The starting design is a nanobody (VHH) of 114 residues that sits across the helices, strands and connecting loops of an archaeal transcriptional regulator.

Target sequence, possibly a single domain of the protein: MDGANNGKMQEERYAIDERRQVVDKILNALADKYNRLILTSTIDEPKSALQISKEHGIPASTVYRKLHMLEKDGLIKVDGSVIDNGKRYYLYKSNIKAINIIFTMNTLKVDVILNKDMKRSAYW

Starting nanobody: QVQLVESGGGLVQVGGSLRLSCVVSGSTFSSYALGWYRQAPGKRREMVADIFRTGSTDYAGSVKGRFTISRDNAKKTSYLQMNNVKPEDTGVYYCRLAQILDYWGQGTQVTVSS

All structures and outcomes here are computational predictions, and none has been checked by experiment. Residues are numbered sequentially along each chain, without an antibody numbering scheme.

All three binding loops take part. In CDR1, Ser31 hydrogen-bonds to the backbone of target Val78 and, with Tyr32, rests against target Lys77. In CDR2, Phe52 lies on the target helix carrying His68, Glu71 and Lys72, while Asp50 forms a salt bridge with that lysine. CDR3 holds target Lys25 through backbone hydrogen bonds and a salt bridge from binder Asp102. Each mutant is made from, and compared with, the current lead, initially this starting design.

With Y32M+D50T, the modelled interface deteriorates sharply. Binder Tyr32 gives up the ring that lies against target Lys77, and threonine cannot reproduce the salt bridge from binder Asp50 to target Lys72. The mutant has no reliable placement on the target, so the missing charge is a plausible cause but remains an inference.

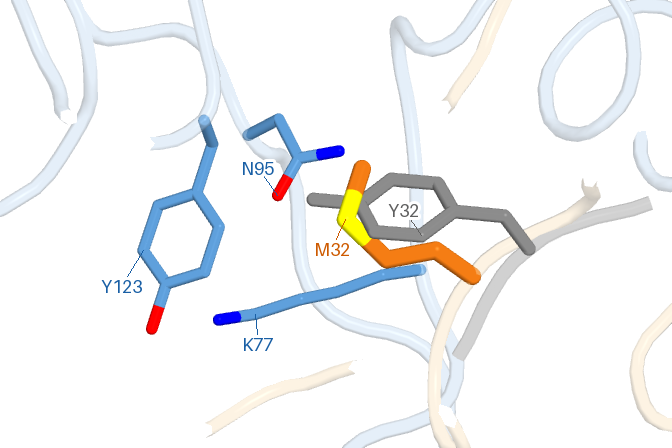
Y32M near target Lys77, Asn95 and Tyr123, with the old side chain gray, the new one orange and target residues blue. Each close-up shows one of several predicted models, with close polar atoms joined by dashes; the description keeps to bonds found in a majority of the models.

S56G+R96E also brings a large deterioration, with no dependable binding mode. In the lead, binder Ser56 only grazes target His68, whereas binder Arg96 hydrogen-bonds to the backbone of target Lys72. Reversing the arginine's charge might look attractive because target Lys25 is close by, but glutamate cannot donate that hydrogen bond.

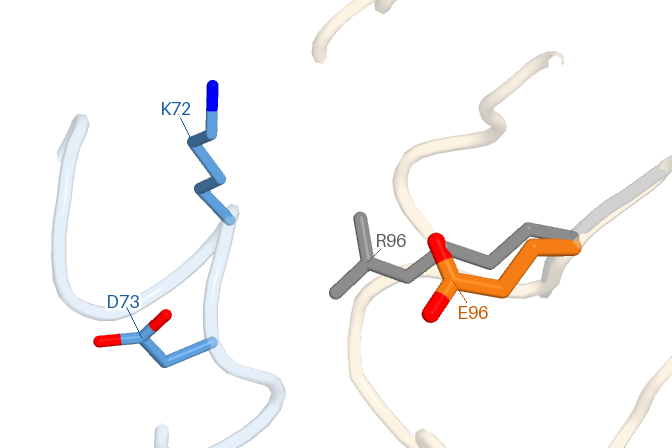
R96E overlaid on the earlier design's pose, beside target Lys72 and Asp73.

The modelled interface deteriorates severely under F52P+R96Y. Proline removes the binder ring that covers target His68, Glu71 and Lys72, and it restricts the loop backbone. Tyrosine replaces the arginine that reaches the backbone of target Lys72. Either change could explain why the complex is no longer predicted with confidence.

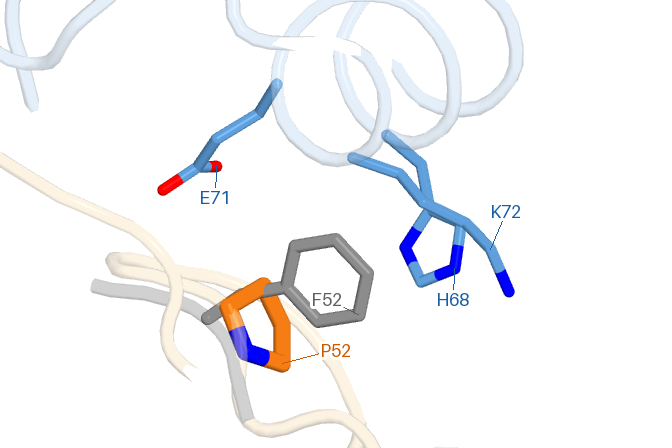
F52P superimposed on the earlier pose, with target His68, Glu71 and Lys72.

For Y32L+A98D, the deterioration is again large and the nanobody's position uncertain. Leucine replaces the aromatic contact with target Lys77. Binder Ala98 lies at the edge of contact with target Glu71, Lys72 and Gly74, so aspartate may force a charge into a tight space near an acidic side chain.

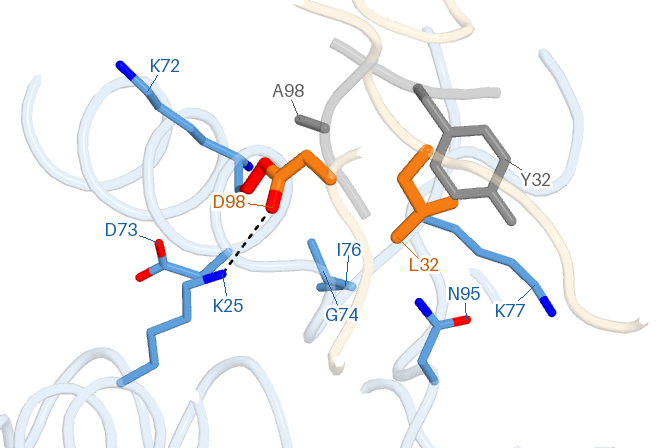
Y32L and A98D among target Lys25, Lys72, Asp73, Gly74 and Lys77.

Q99A+I100V improves the modelled interface and becomes the current lead. Both binder positions keep their backbone hydrogen bonds to target Lys25, which need no particular side chain. Val100 gains a main-chain hydrogen bond with target Gly74 and packs against target Ile96 and Leu114, where isoleucine meets Asn95 and Ile96. Elsewhere, binder Asp58 gains a salt bridge to target Lys72, and binder Leu101 leaves target Glu18. The smaller side chains may let CDR3 settle closer, though neither can be credited alone.

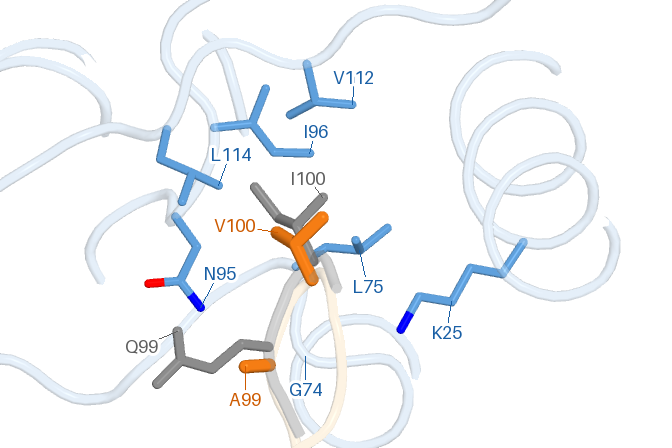
Q99A and I100V with target Lys25, Gly74, Asn95, Ile96 and Leu114.

Adding Y32W+F52K makes the modelled interface deteriorate greatly, and no trustworthy pose emerges. Tryptophan enlarges the binder ring beside target Lys77. Lysine replaces the flat surface of binder Phe52 with a flexible, positive chain near target His68 and Lys72, which could both spoil packing and introduce repulsion.

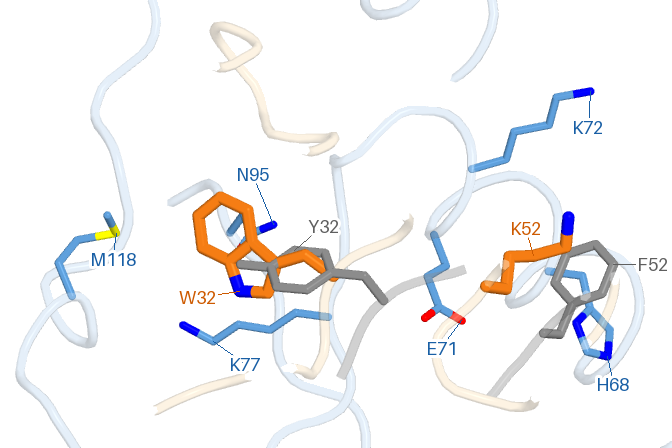
Y32W and F52K with target His68, Glu71, Lys72, Lys77 and Asn95.

S31I+R53N likewise causes a steep deterioration. In the lead, binder Ser31 hydrogen-bonds to the backbone of target Val78, and binder Arg53 lies along target Val78 and Tyr90. Isoleucine trades a hydroxyl for branched bulk, and asparagine has much less reach than arginine. Without a reliable pose, their effects remain unresolved.

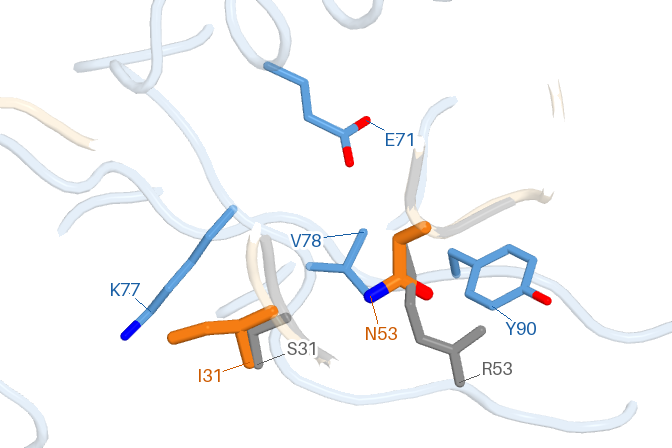
S31I and R53N laid onto the earlier pose, near target Glu71, Lys77, Val78 and Tyr90.

S27K+S56R leaves the modelled interface about the same, so the lead stays. Binder position 27 has no persistent target contact with either side chain. Arg56 reaches far enough to lie against target His68, which serine only brushes, but binder Asp58 loses its salt bridge to target Lys72. The gain and loss may cancel, or both may be minor.

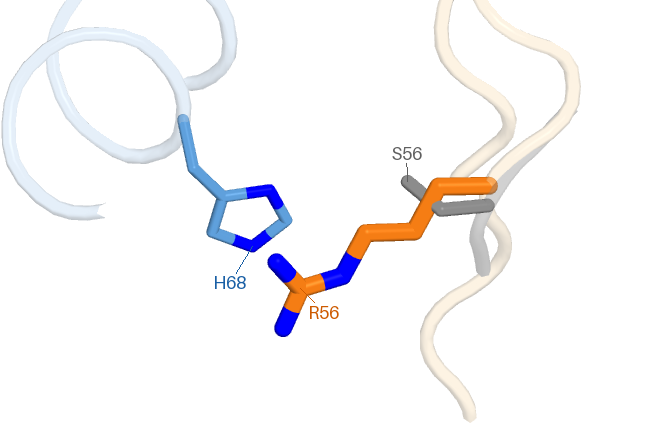
S56R beside target His68.

With Y32Q+A99L, the modelled interface deteriorates heavily. Binder Gln32 exchanges packing on target Lys77 for a hydrogen bond to target Asn95. Leu99 loses the backbone hydrogen bond to target Lys25 and makes only glancing contacts. Binder Ser31 also loses a hydrogen bond to target Val78, and binder Arg53 moves from target Tyr90 to Trp124. Such scattered changes suggest that the nanobody has shifted, with the looser hold on Lys25 a likely cost.

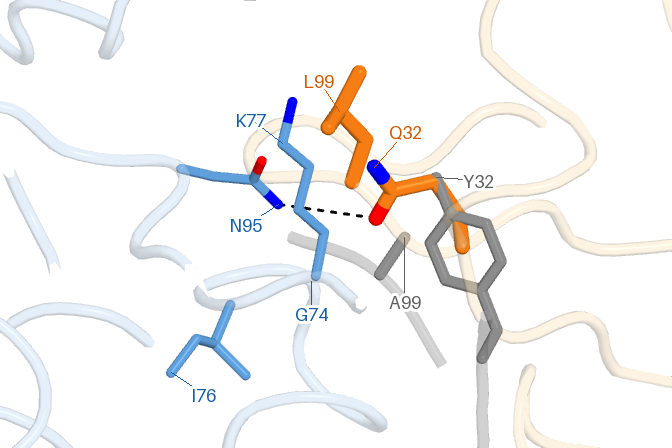
Y32Q and A99L with target Gly74, Ile76, Lys77 and Asn95.

S31R+L101I makes little difference and is not carried forward. Binder Arg31 preserves the main-chain pairing with target Val78 and, in place of serine's other hydrogen bond, forms a salt bridge to target Asp79. Meanwhile, Ile101 only skims target Val22, whereas the lead's leucine packs against target Tyr14 and Val22. Lost hydrophobic contact may offset the new charge pair.

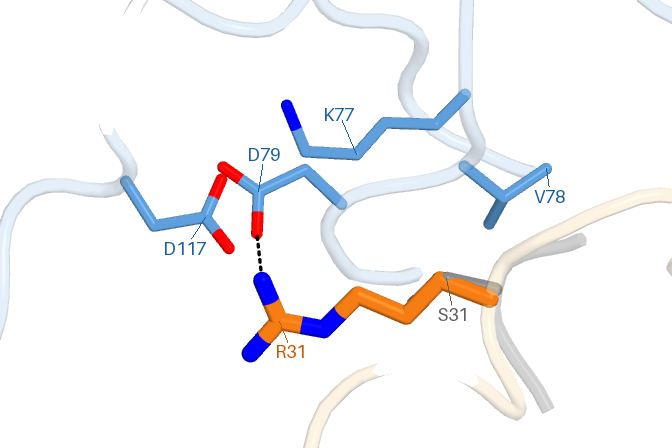
S31R near target Lys77, Val78, Asp79 and Asp117.

A severe deterioration follows D50G+D102T, leaving no convincing placement. These mutations remove the binder carboxylates that pair with target Lys72 and Lys25, respectively. Together with the earlier mutant containing D50T, this suggests that the target's lysines favor acidic partners, although neither aspartate is changed in isolation.

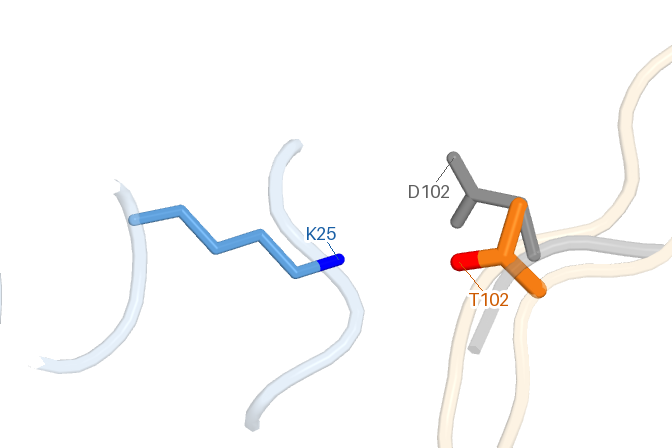
D102T overlaid on the earlier pose, next to target Lys25.

Under R53G+V100I, the modelled interface holds roughly steady and the lead is retained. Gly53 keeps the backbone hydrogen bond to target Glu71 but sheds the packing on target Val78 and Tyr90. Ile100 adds contact with target Leu75 and Val112 while losing the hydrogen bond to Gly74. Binder Leu101 regains target Glu18, binder Ser31 loses its main-chain pairing with target Val78, and binder Asp58 loses its salt bridge. The long Arg53 side chain appears dispensable, at least in this combination.

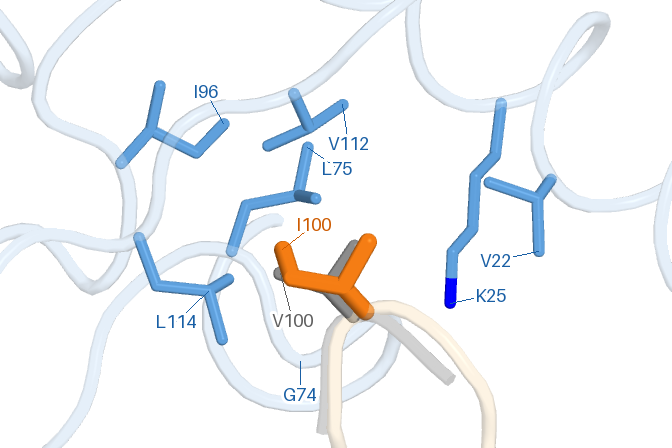
V100I among target Lys25, Gly74, Leu75, Ile96, Val112 and Leu114.

The modelled interface improves with T28I+L101F, and both mutations join the current lead. Binder position 28 makes no lasting target contact before or after. Phe101 rests on target Val22, without leucine's contact to Tyr14, and binder Tyr32 now packs against and hydrogen-bonds to target Asn95. An aromatic ring may suit the nonpolar surface at Val22, but the contacts only partly explain the gain.

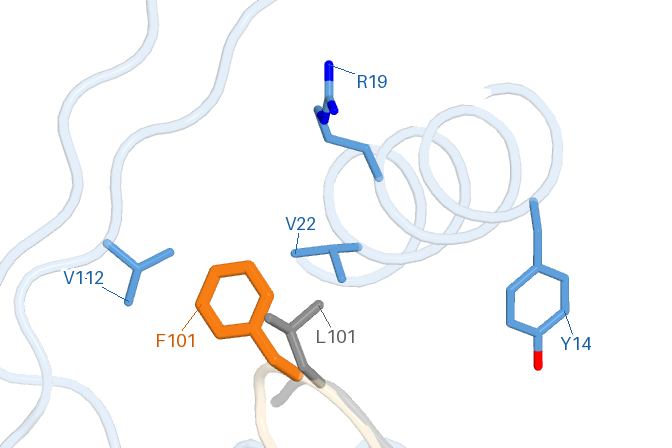
L101F with target Tyr14, Arg19, Val22 and Val112.

S27I+S31Y produces no appreciable change and is set aside. Binder position 27 again finds no stable partner. Tyr31 keeps the main-chain bond to target Val78 and reaches target Asp79 with both packing and a hydrogen bond, while binder Tyr32 lets go of target Asn95. As with arginine, a large side chain fits at position 31 without an evident net benefit.

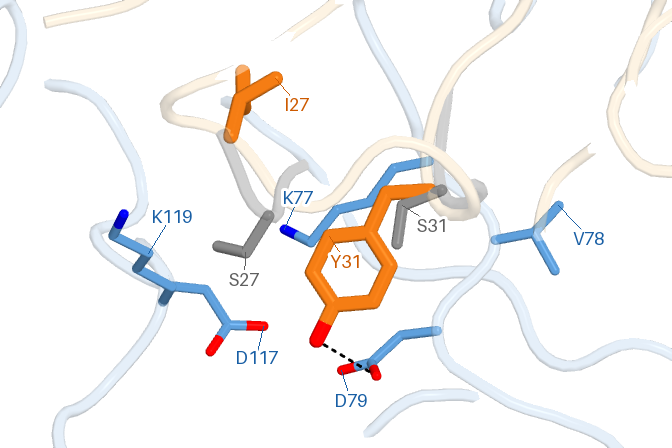
S27I and S31Y, shown with target Lys77, Val78, Asp79, Asp117 and Lys119.

S31P+Y32R makes the modelled interface deteriorate drastically, with no settled binding mode. Proline has neither the backbone NH nor the hydroxyl that serine can offer to target Val78. Arginine replaces the binder ring that contacts target Lys77 and Asn95. This mutant alone cannot show which loss matters more.

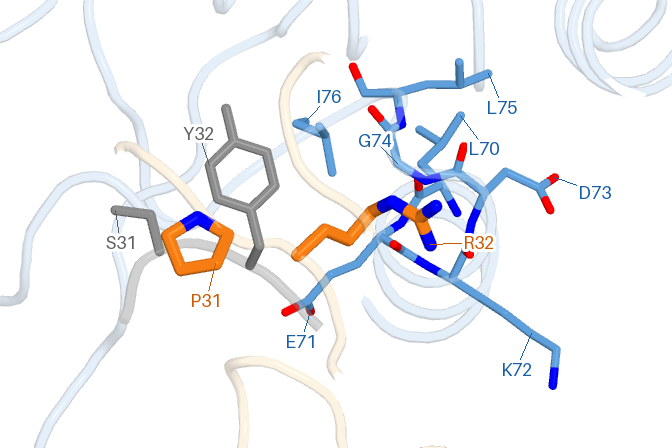
S31P and Y32R superimposed on the earlier pose, with the target segment from Leu70 to Ile76.

With S31P+F101I, the modelled interface deteriorates, though less severely. Binder Pro31 still touches target Lys77 but makes no hydrogen bond to Val78, and Ile101 only grazes target Glu18, Val22 and Lys25. Binder Tyr32 loses target Asn95 as well. Binder Arg96 is no longer close to the like charge of target Lys25, but any relief seems too small to repay the lost bonding and packing.

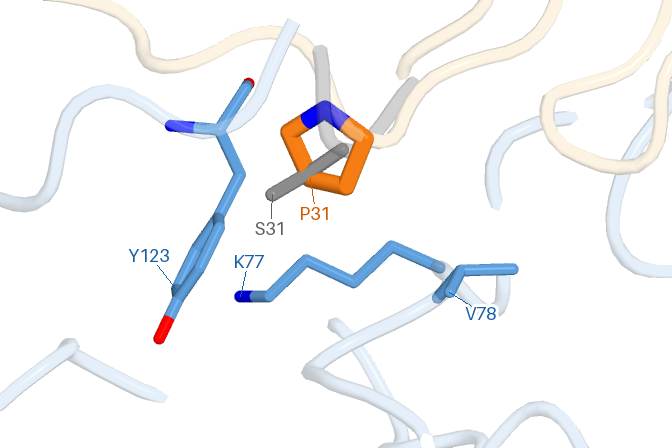
S31P beside target Lys77, Val78 and Tyr123.

Y32L+A99Y leaves the modelled interface essentially level, and the lead stands. Binder Leu32 keeps contact with target Lys77 but loses Asn95. Tyr99 packs against target Asn95 and Leu114 while preserving its backbone hydrogen bond to target Lys25. Size alone therefore cannot explain the earlier result with A99L. The tolerance of Leu32 here also points toward A98D as the problem in Y32L+A98D, although the background differs.

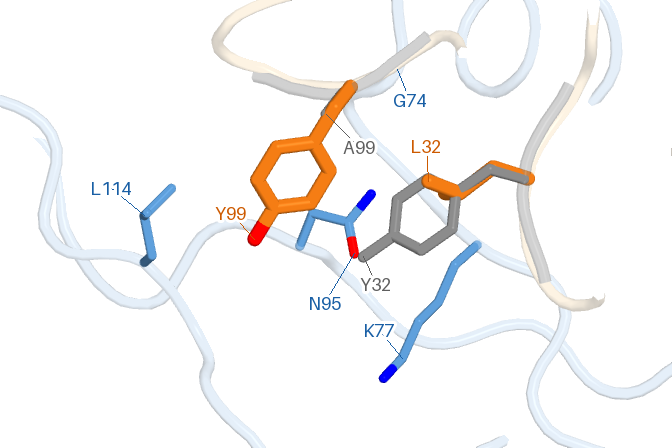
Y32L and A99Y with target Gly74, Lys77, Asn95 and Leu114.

Y32R+R53A improves the modelled interface and takes over as the current lead. Binder Arg32 hydrogen-bonds to target Asn95 but lacks tyrosine's packing. Ala53 retains the backbone bond to target Glu71 and contact with Val78, giving up Tyr90. Binder Ser31 loses a hydrogen bond to target Val78, and binder Asp58 loses its salt bridge to target Lys72. Since these changes are losses, the contacts do not explain the improvement. The result does suggest that proline is the main liability in S31P+Y32R.

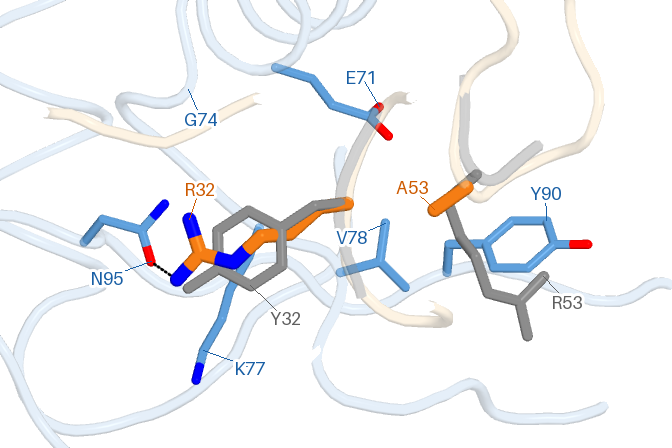
Y32R and R53A with target Glu71, Gly74, Lys77, Val78, Tyr90 and Asn95.

The best design overall carries T28I+Y32R+R53A+Q99A+I100V+L101F. Its modelled interface is greatly improved over the start and is predicted with confidence.

Final sequence: QVQLVESGGGLVQVGGSLRLSCVVSGSIFSSRALGWYRQAPGKRREMVADIFATGSTDYAGSVKGRFTISRDNAKKTSYLQMNNVKPEDTGVYYCRLAAVFDYWGQGTQVTVSS

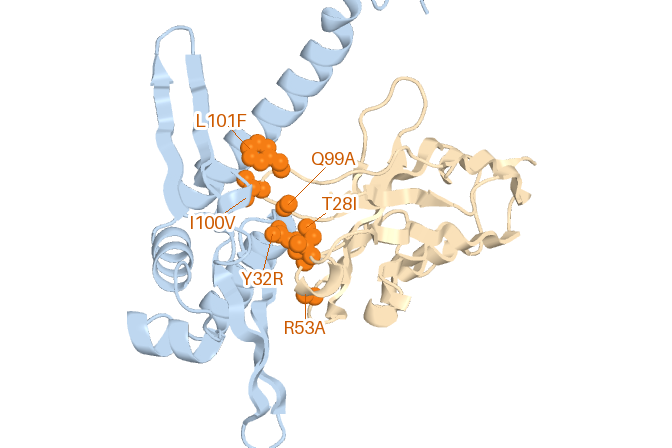
The whole final complex, with the target pale blue, the binder pale orange and side chains that differ from the start as orange spheres.

For this target, the predictions favor a binder that meets the lysines with acids and backbone hydrogen bonds, and surrounds those links with nonpolar packing. Binder Asp50 pairs with target Lys72, whose backbone accepts a hydrogen bond from binder Arg96, while binder Phe52 covers the same helix. Binder Asp102 and the backbone at positions 99 and 100 hold target Lys25. The preferred CDR3 combines alanine at 99, where tyrosine is also tolerated, with valine at 100 against target Ile96, Val112 and Leu114, and phenylalanine at 101 against target Val22.

Binder position 31 is best served by a residue that can hydrogen-bond to the backbone of target Val78, as serine, arginine and tyrosine do. Arginine at 32, reaching target Asn95, is favored together with a small alanine at 53. The predictions argue against proline at 31, a charge at 98, removal of the aspartates at 50 and 102, replacement of Phe52 or Arg96, and changes that pull the CDR3 backbone away from target Lys25. Because every mutant carries paired mutations, these preferences are firmer for the combinations than for any single residue.